# Designing a minibinder against a bacterial four helix bundle protein

The target is a four helix bundle protein from bacteria.

Target sequence: MGYYKDLLAFKKGYELAMEIFSISKRFPAEEKYSLIDQIRRSSRSVCTNLVEAYRRRRYKDYFISKLNDCETENAETQVWLDFSNDCKYITQEEYNHLSSKNDEVGKLIWYMINNPQKFS

Starting binder sequence: MTREDYLAVFRELRRELADQPLSAEERAALRELEAIARRAEHSIESAFRFAELMLRLARNQRLARRVYRVIREFREKFLEALERAARQ

Predicted complex (target, then binder):
Amino acid sequence: MGYYKDLLAFKKGYELAMEIFSISKRFPAEEKYSLIDQIRRSSRSVCTNLVEAYRRRRYKDYFISKLNDCETENAETQVWLDFSNDCKYITQEEYNHLSSKNDEVGKLIWYMINNPQKFS
Amino acid sequence: MTREDYLAVFRELRRELADQPLSAEERAALRELEAIARRAEHSIESAFRFAELMLRLARNQRLARRVYRVIREFREKFLEALERAARQ
Repeated sequence: MGYYKDLLAFKKGYELAMEIFSISKRFPAEEKYSLIDQIRRSSRSVCTNLVEAYRRRRYKDYFISKLNDCETENAETQVWLDFSNDCKYITQEEYNHLSSKNDEVGKLIWYMINNPQKFS
Repeated sequence: MTREDYLAVFRELRRELADQPLSAEERAALRELEAIARRAEHSIESAFRFAELMLRLARNQRLARRVYRVIREFREKFLEALERAARQ
């Protein structure tokens, strides 16, 4: 097991992905192959890239590369959250909540990128 | 969003990337973005596909800041269009 923060990033990312899965069930059915598919994919990809980074953590370049992928998917998740709110598929309260969780995940990823020695 | 809105965003994206070397995949994404922008009719799915293609360009860290600036502009126009439709 690595450091507490890499456990937390995965736990928070997984929680967010599951909340997005749940809330997107009520999005219009015609969004299945567009917005729904995209937001689920990006939020889940954060989790899978964290696992891959963790598995290769002793190889610093691979670790950072996979965390950069996490950062990219985290940013994409925020764009899809923005559109979900703009389209009124989620309430402003739900948007604020999910955006806050996504921001927290992003900050945890940033910490790992900038402190790789703490995870090797 | 109107055809003019899409074309304005596409032109801004082209301008932002004009001095940047692009991969074959990135050039293909730009061709598809232009094709979407030039369509006679647009749906909400057109908007999400347009955004998705811009996000693909943003996966390149060298381009990301420039592309996210354009994505923000696109979102503003998208929100304005939704608000216009809601008032009818």

All structures and binding effects described here are computed predictions, not laboratory measurements.

## 1. F48L/L82F

Suppose the starting design, our first reference, carried F48L/L82F. Would it bind the target more poorly?

Result: Yes, much more poorly, by prediction. In the reference, binder F48 on helix 3 nestles among target E31, S34, L35, W80 and F83, while binder L82 on helix 4 lies against target D86 and C87. The variant cannot be placed reliably, and either substitution could be responsible. Neither is kept.

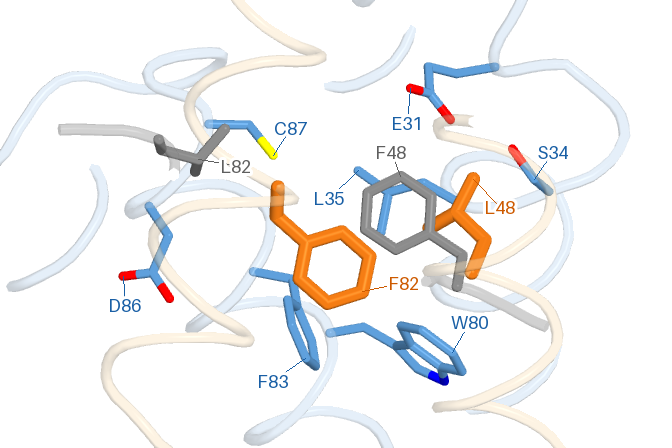
F48L/L82F overlaid on the reference pose near target L35, W80, F83 and C87, with old side chains gray, new ones orange and target residues blue. Each close-up shows one of several predicted models, with close polar atoms joined by dashes; only those that persist from model to model count as bonds in the text.

## 2. F48A/L79S

Which way does predicted affinity move with F48A/L79S?

Result: Sharply downward, with no dependable binding pose. Alanine removes the binder ring that meets target L35, W80 and F83, and serine shortens binder L79, which rests on target D86. Lost nonpolar surface is a plausible cause, and the reference stands.

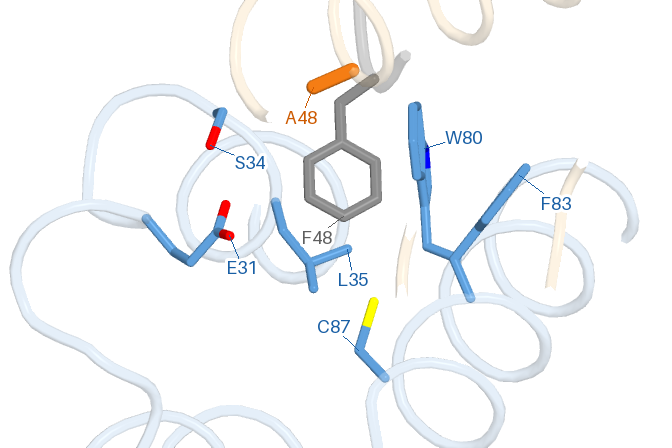
F48A overlaid on the reference pose, with target L35, W80 and F83.

## 3. I44M/F48H

Does I44M/F48H strengthen or weaken the modelled complex?

Result: It weakens it greatly, leaving the pose uncertain. Binder I44 only grazes target E31, C87 and Y89. Histidine keeps a ring at binder position 48, but a smaller, more polar one that may suit target W80 and F83 poorly. Both substitutions are dropped.

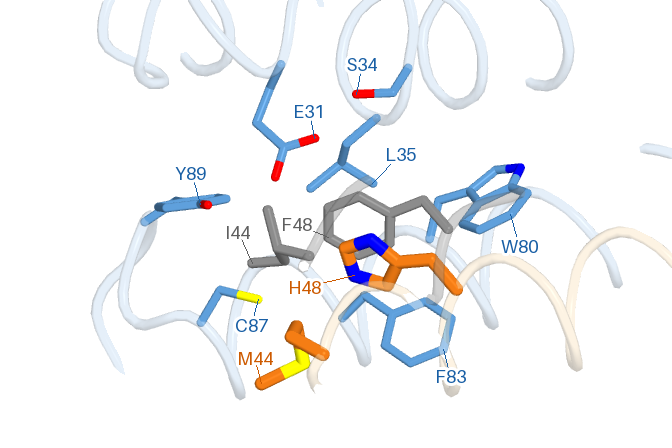
F48H and I44M, with target E31, L35, W80, F83 and Y89.

## 4. R59D/L82T

Suppose R59D/L82T were present. Would predicted binding suffer?

Result: Yes, severely, and no credible pose emerges. Binder R59 on helix 3 touches target T72 and forms a salt bridge with target E76, despite the like charge of target R41 nearby. Aspartate would probably repel E76, while threonine offers target C87 less nonpolar surface than leucine. The pair is discarded.

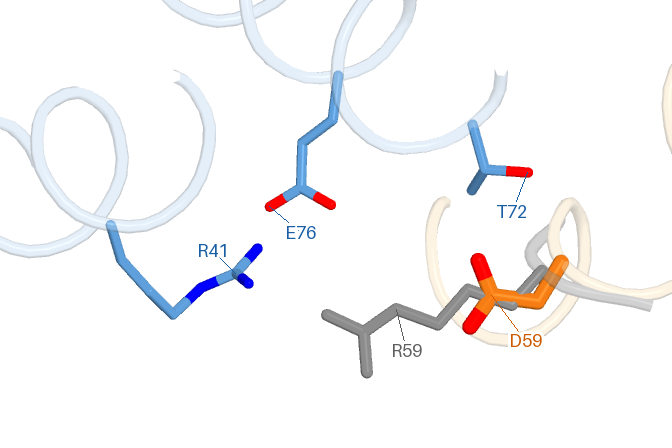
R59D, with target R41, T72 and E76.

## 5. E45D/L55A

In which direction does E45D/L55A shift the computed affinity?

Result: Far downward, so the reference stays. Binder L55 on helix 3 spans target E76, V79 and W80, whereas alanine reaches only E76. Binder E45 brushes target E30 and S34, and its replacement puts a negative charge close to target E31. Lost packing and repulsion may both contribute, apparently outweighing a new contact between binder Y68 and target A75.

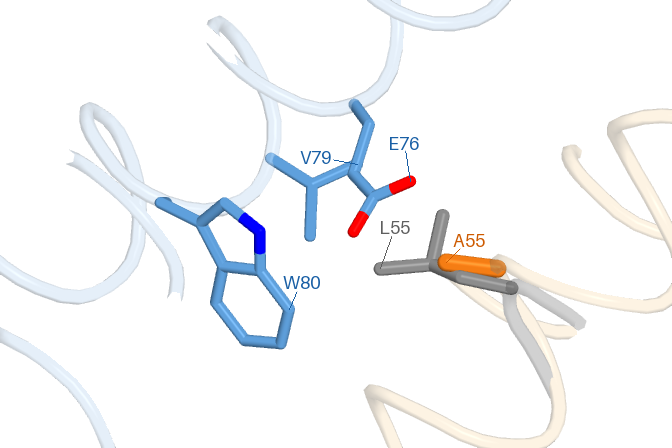
L55A, with target E76, V79 and W80.

## 6. I44R/L82Y

Is the predicted complex stronger or weaker with I44R/L82Y?

Result: Much weaker, and its arrangement is unresolved. Arginine brings a long, charged side chain to binder position 44 at the edge of the interface. Tyrosine puts a bulky ring where binder L82 meets target D86 and C87. Crowding is possible at either site, and neither substitution is retained.

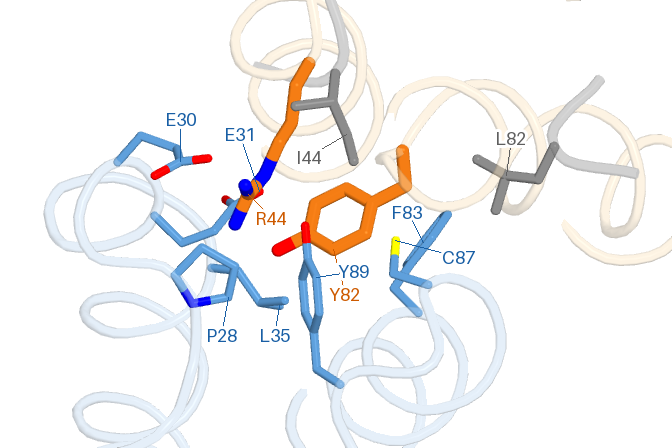
L82Y and I44R overlaid on the reference pose, with target E30, E31, C87 and Y89.

## 7. F74Q/R75N

Suppose the binder had F74Q/R75N. Would it be a poorer partner?

Result: Yes, a far poorer one in the prediction, with no trustworthy pose. On helix 4, binder F74 presses against target F83, and binder R75 forms salt bridges with target D82 and D86. Neutral amides supply neither the aromatic face nor the positive charge, which could explain the decline. The reference is unchanged.

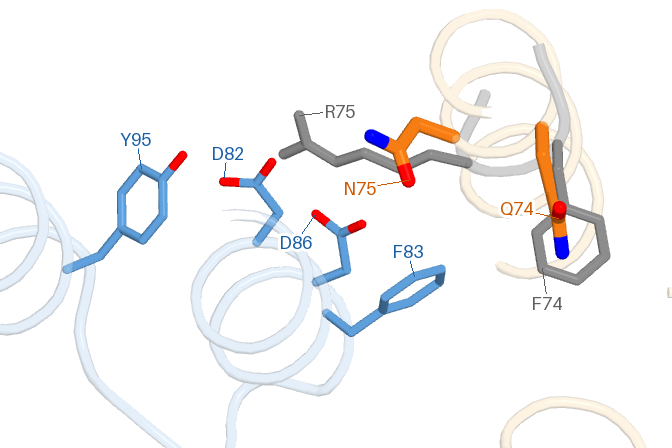
R75N and F74Q overlaid on the reference pose, with target D82, F83 and D86.

## 8. F48M/R75F

Where does predicted affinity go with F48M/R75F?

Result: Steeply down, and the binder's placement is unclear. Methionine is nonpolar but lacks the flat ring that binder F48 presents to target W80 and F83. Phenylalanine at binder position 75 cannot balance the charges of target D82 and D86. Either loss may matter, and both substitutions are set aside.

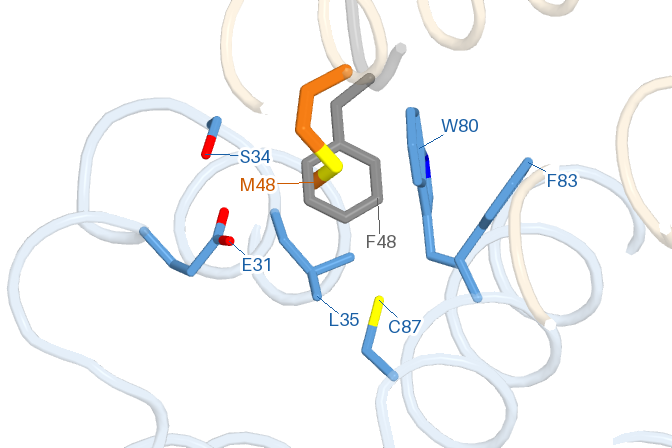
F48M overlaid on the reference pose, with target L35, W80 and F83.

## 9. R75K

Does R75K tighten or loosen the modelled complex?

Result: It loosens it greatly and is not kept. The binder's lysine retains packing and a salt bridge with target D82 but loses both with target D86. Positive charge alone therefore seems insufficient. Arginine's broad guanidinium group can probably span these aspartates in a way that lysine's amino group cannot.

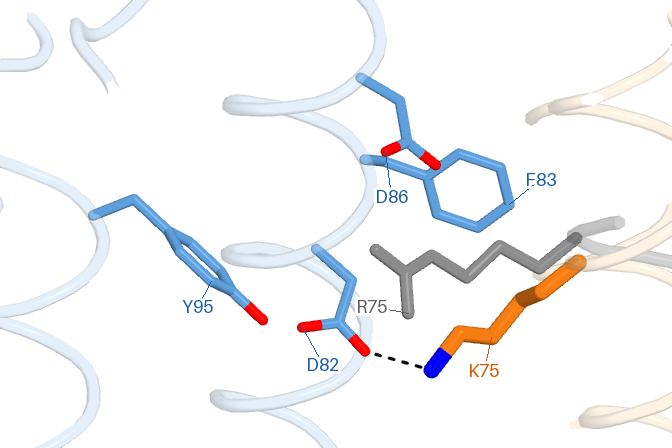
R75K, with target D82, F83 and D86.

## 10. E45M/F74R

Suppose E45M/F74R were introduced. Would the expected binding be poorer?

Result: Yes, by a wide margin, and no convincing pose appears. Binder E45 has only glancing contact with target E30 and S34, whereas binder F74 sits against target F83. A charge beside that nonpolar ring is the likelier problem, though this variant cannot separate the effects. The reference remains.

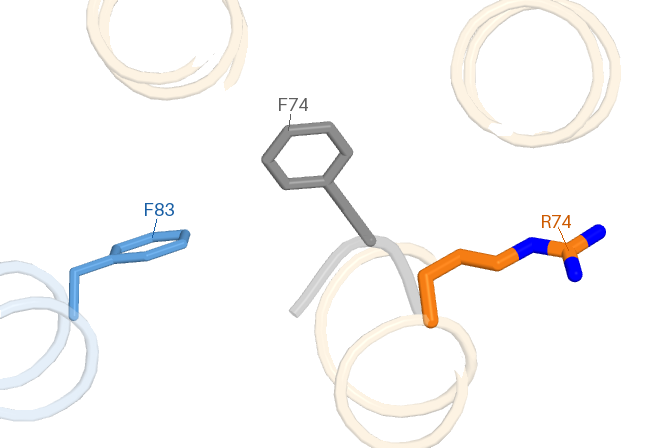
F74R overlaid on the reference pose, with target F83.

## 11. Y68E/L79Y

Which way does the computed affinity move with Y68E/L79Y?

Result: A long way down, without a reliable pose. Binder Y68 on helix 4 skims target A75, E76 and V79, so glutamate there might repel E76. Tyrosine may also be too bulky where binder L79 meets target D86. Neither substitution goes forward.

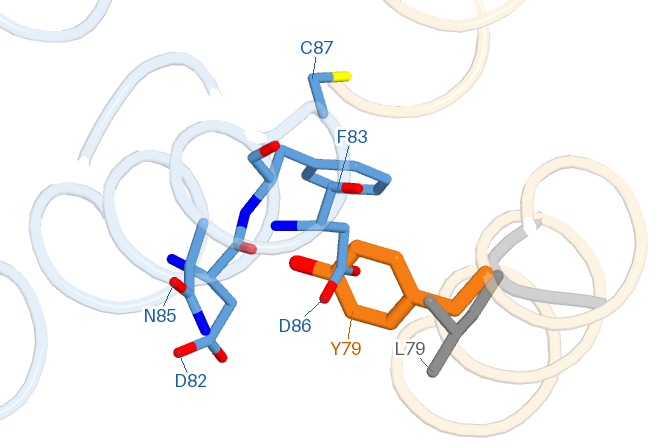
L79Y overlaid on the reference pose, with target D82, N85, D86 and C87.

## 12. F48L

Does F48L alone strengthen or weaken the predicted complex?

Result: It weakens it greatly and is dropped. The binder's leucine still touches target L35 and F83 but loses E31, S34 and W80. Nonpolar character is apparently not enough without phenylalanine's reach and flat shape. This substitution could account for the outcome of variant 1, so the effect of L82F remains unknown.

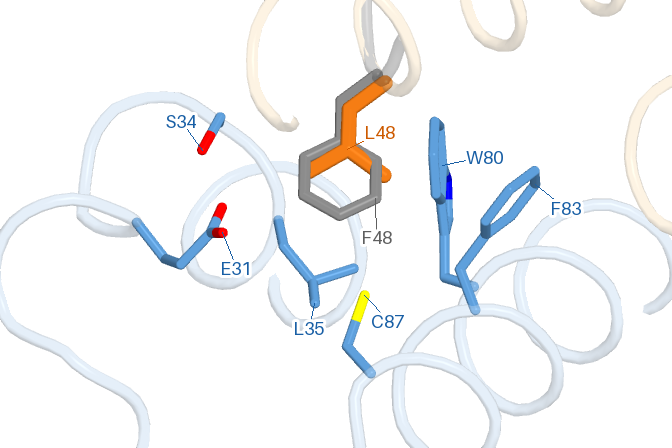
F48L, with target E31, S34, L35, W80 and F83.

## 13. A51M/I71Y

Suppose the binder carried A51M/I71Y. Would it hold the target less well?

Result: Yes, far less well in the model, which finds no firm pose. Binder A51 on helix 3 sits against target W80 and F83, and binder I71 on helix 4 meets target V79. A long methionine or a large tyrosine ring may overfill this region. The reference stays.

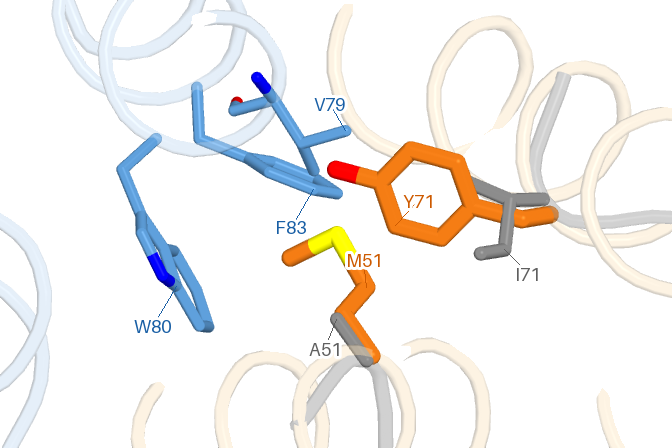
A51M and I71Y overlaid on the reference pose, with target V79, W80 and F83.

## 14. E45L/Q61H

Does predicted affinity rise or fall with E45L/Q61H?

Result: It falls steeply, and the pose is in doubt. Binder E45 lies at the fringe by target E30 and S34, and binder Q61 only brushes target N68 and T72. Such light contacts do not explain so large a change. Both substitutions are discarded.

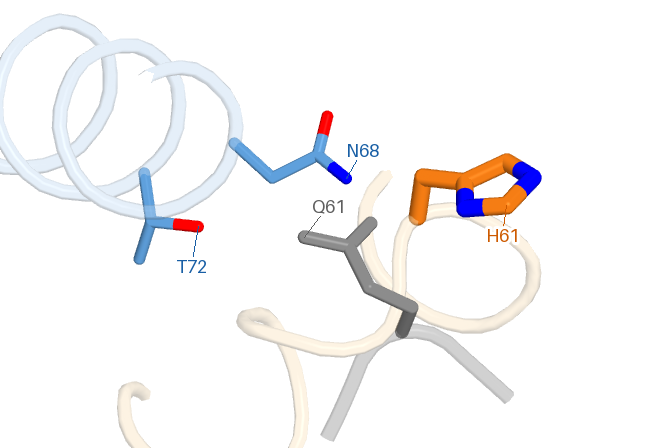
Q61H, with target N68 and T72.

## 15. F74R

Does F74R by itself strengthen or weaken the computed complex?

Result: It weakens it severely, leaving no dependable pose, and is not retained. Replacing binder F74 is thus sufficient to produce a drop like that of variant 10. Its ring probably provides a nonpolar partner for target F83, and may also help hold the binder's helices together.

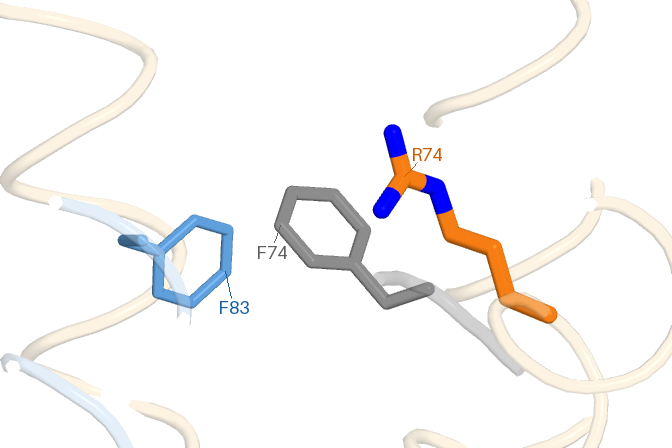
F74R overlaid on the reference pose, with target F83.

## 16. A29L

Suppose A29L were present. Would this make a poorer binder?

Result: No, it is predicted to make a better one, and the variant becomes the reference. Binder position 29 lies on helix 2 and has no persistent target contact as either alanine or leucine, so contacts do not explain the gain. Leucine might improve packing within the binder, but that is conjecture.

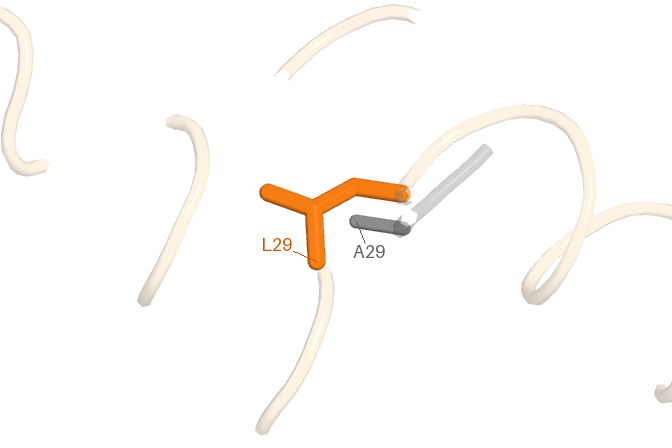
A29L, with no target residue close enough to be drawn.

## 17. E45A/R62G

Which way does predicted affinity move when E45A/R62G is added to the reference?

Result: Upward, and both substitutions join A29L in the new reference. Neither binder position 45 on helix 3 nor 62 on helix 4 touches the target consistently, before or after. Removing a negative charge in the vicinity of target E30 and E31 might help, but the contacts give no explanation and neither substitution can be credited alone.

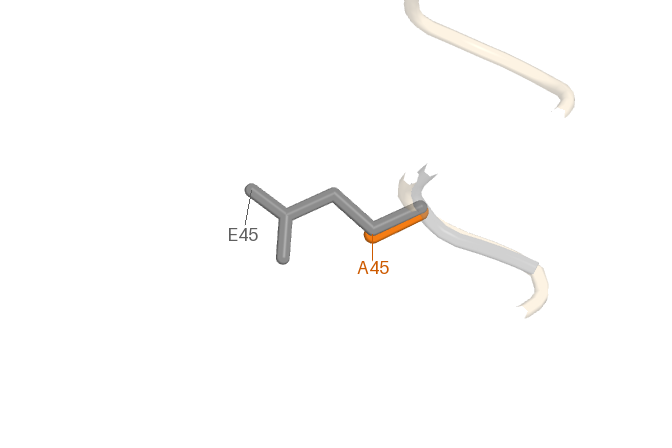
E45A, with no target residue close enough to be drawn.

## 18. I44N/A51V

Does I44N/A51V strengthen or weaken the modelled complex?

Result: It strengthens it, and both substitutions are kept. Binder I44 only grazes target E31 in this reference, while asparagine lightly touches E30, E31, C87 and Y89. Binder V51 meets target W80 and F83, as alanine does. Compact valine may fill that space more snugly without methionine's length, and asparagine may suit the polar rim, but their contributions are not separated.

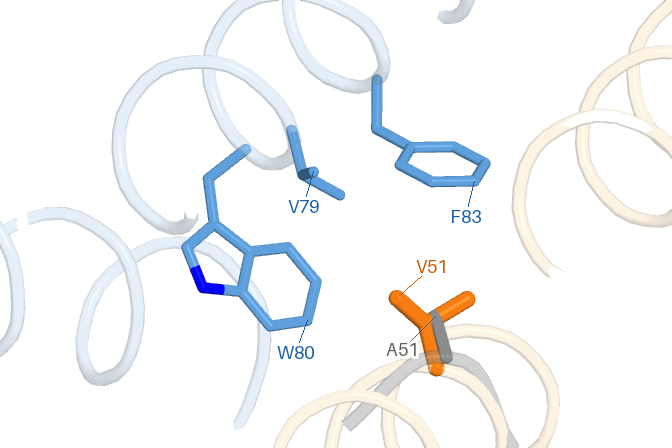
A51V, with target V79, W80 and F83.

## What the predictions favor

The best design is variant 18, which carries A29L/I44N/E45A/A51V/R62G. It has a confidently modelled interface and is predicted to bind far better than the starting design.

Final binder sequence: MTREDYLAVFRELRRELADQPLSAEERALLRELEAIARRAEHSNASAFRFVELMLRLARNQGLARRVYRVIREFREKFLEALERAARQ

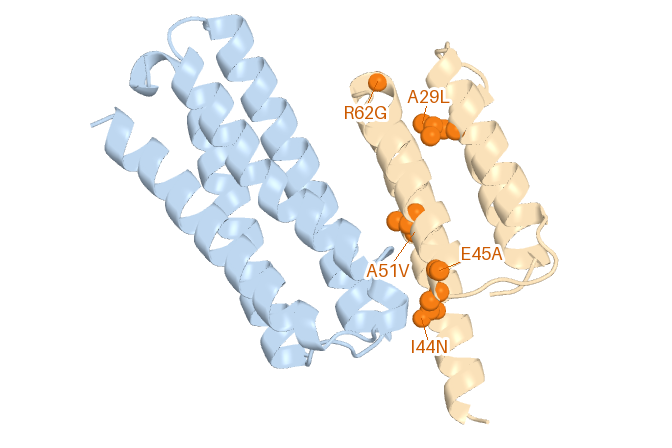
The whole final complex, with the target pale blue, the binder pale orange and side chains that differ from the start as orange spheres.

Binder helices 3 and 4 carry the interface, covering a nonpolar patch formed by target L35, V79, W80 and F83. The predictions favor phenylalanine at binder positions 48 and 74, each supported by a single-substitution variant. The final design completes this cover with compact V51, L55 and Y68, while binder F78, L79 and L82 extend it toward target D86 and C87. Evidence for these is weaker, coming from paired substitutions or contacts alone.

Around the patch, the predictions favor arginine at binder position 75, where it bridges target D82 and D86. The final design also keeps binder R59 paired with target E76 and binder E52 hydrogen-bonded to target Q38. Near the acidic rim at target E30 and E31, it has small, neutral residues at binder positions 44 and 45.

The clearest substitutions to avoid are F48L, F74R and R75K, which show that even chemically similar replacements can be costly. Paired variants also caution against shrinking binder L55, adding much bulk at binder positions 51, 71, 79 or 82, and placing acidic side chains near target E31 or E76. The predictions favor preserving the aromatic core and its salt bridges, with modest changes around them.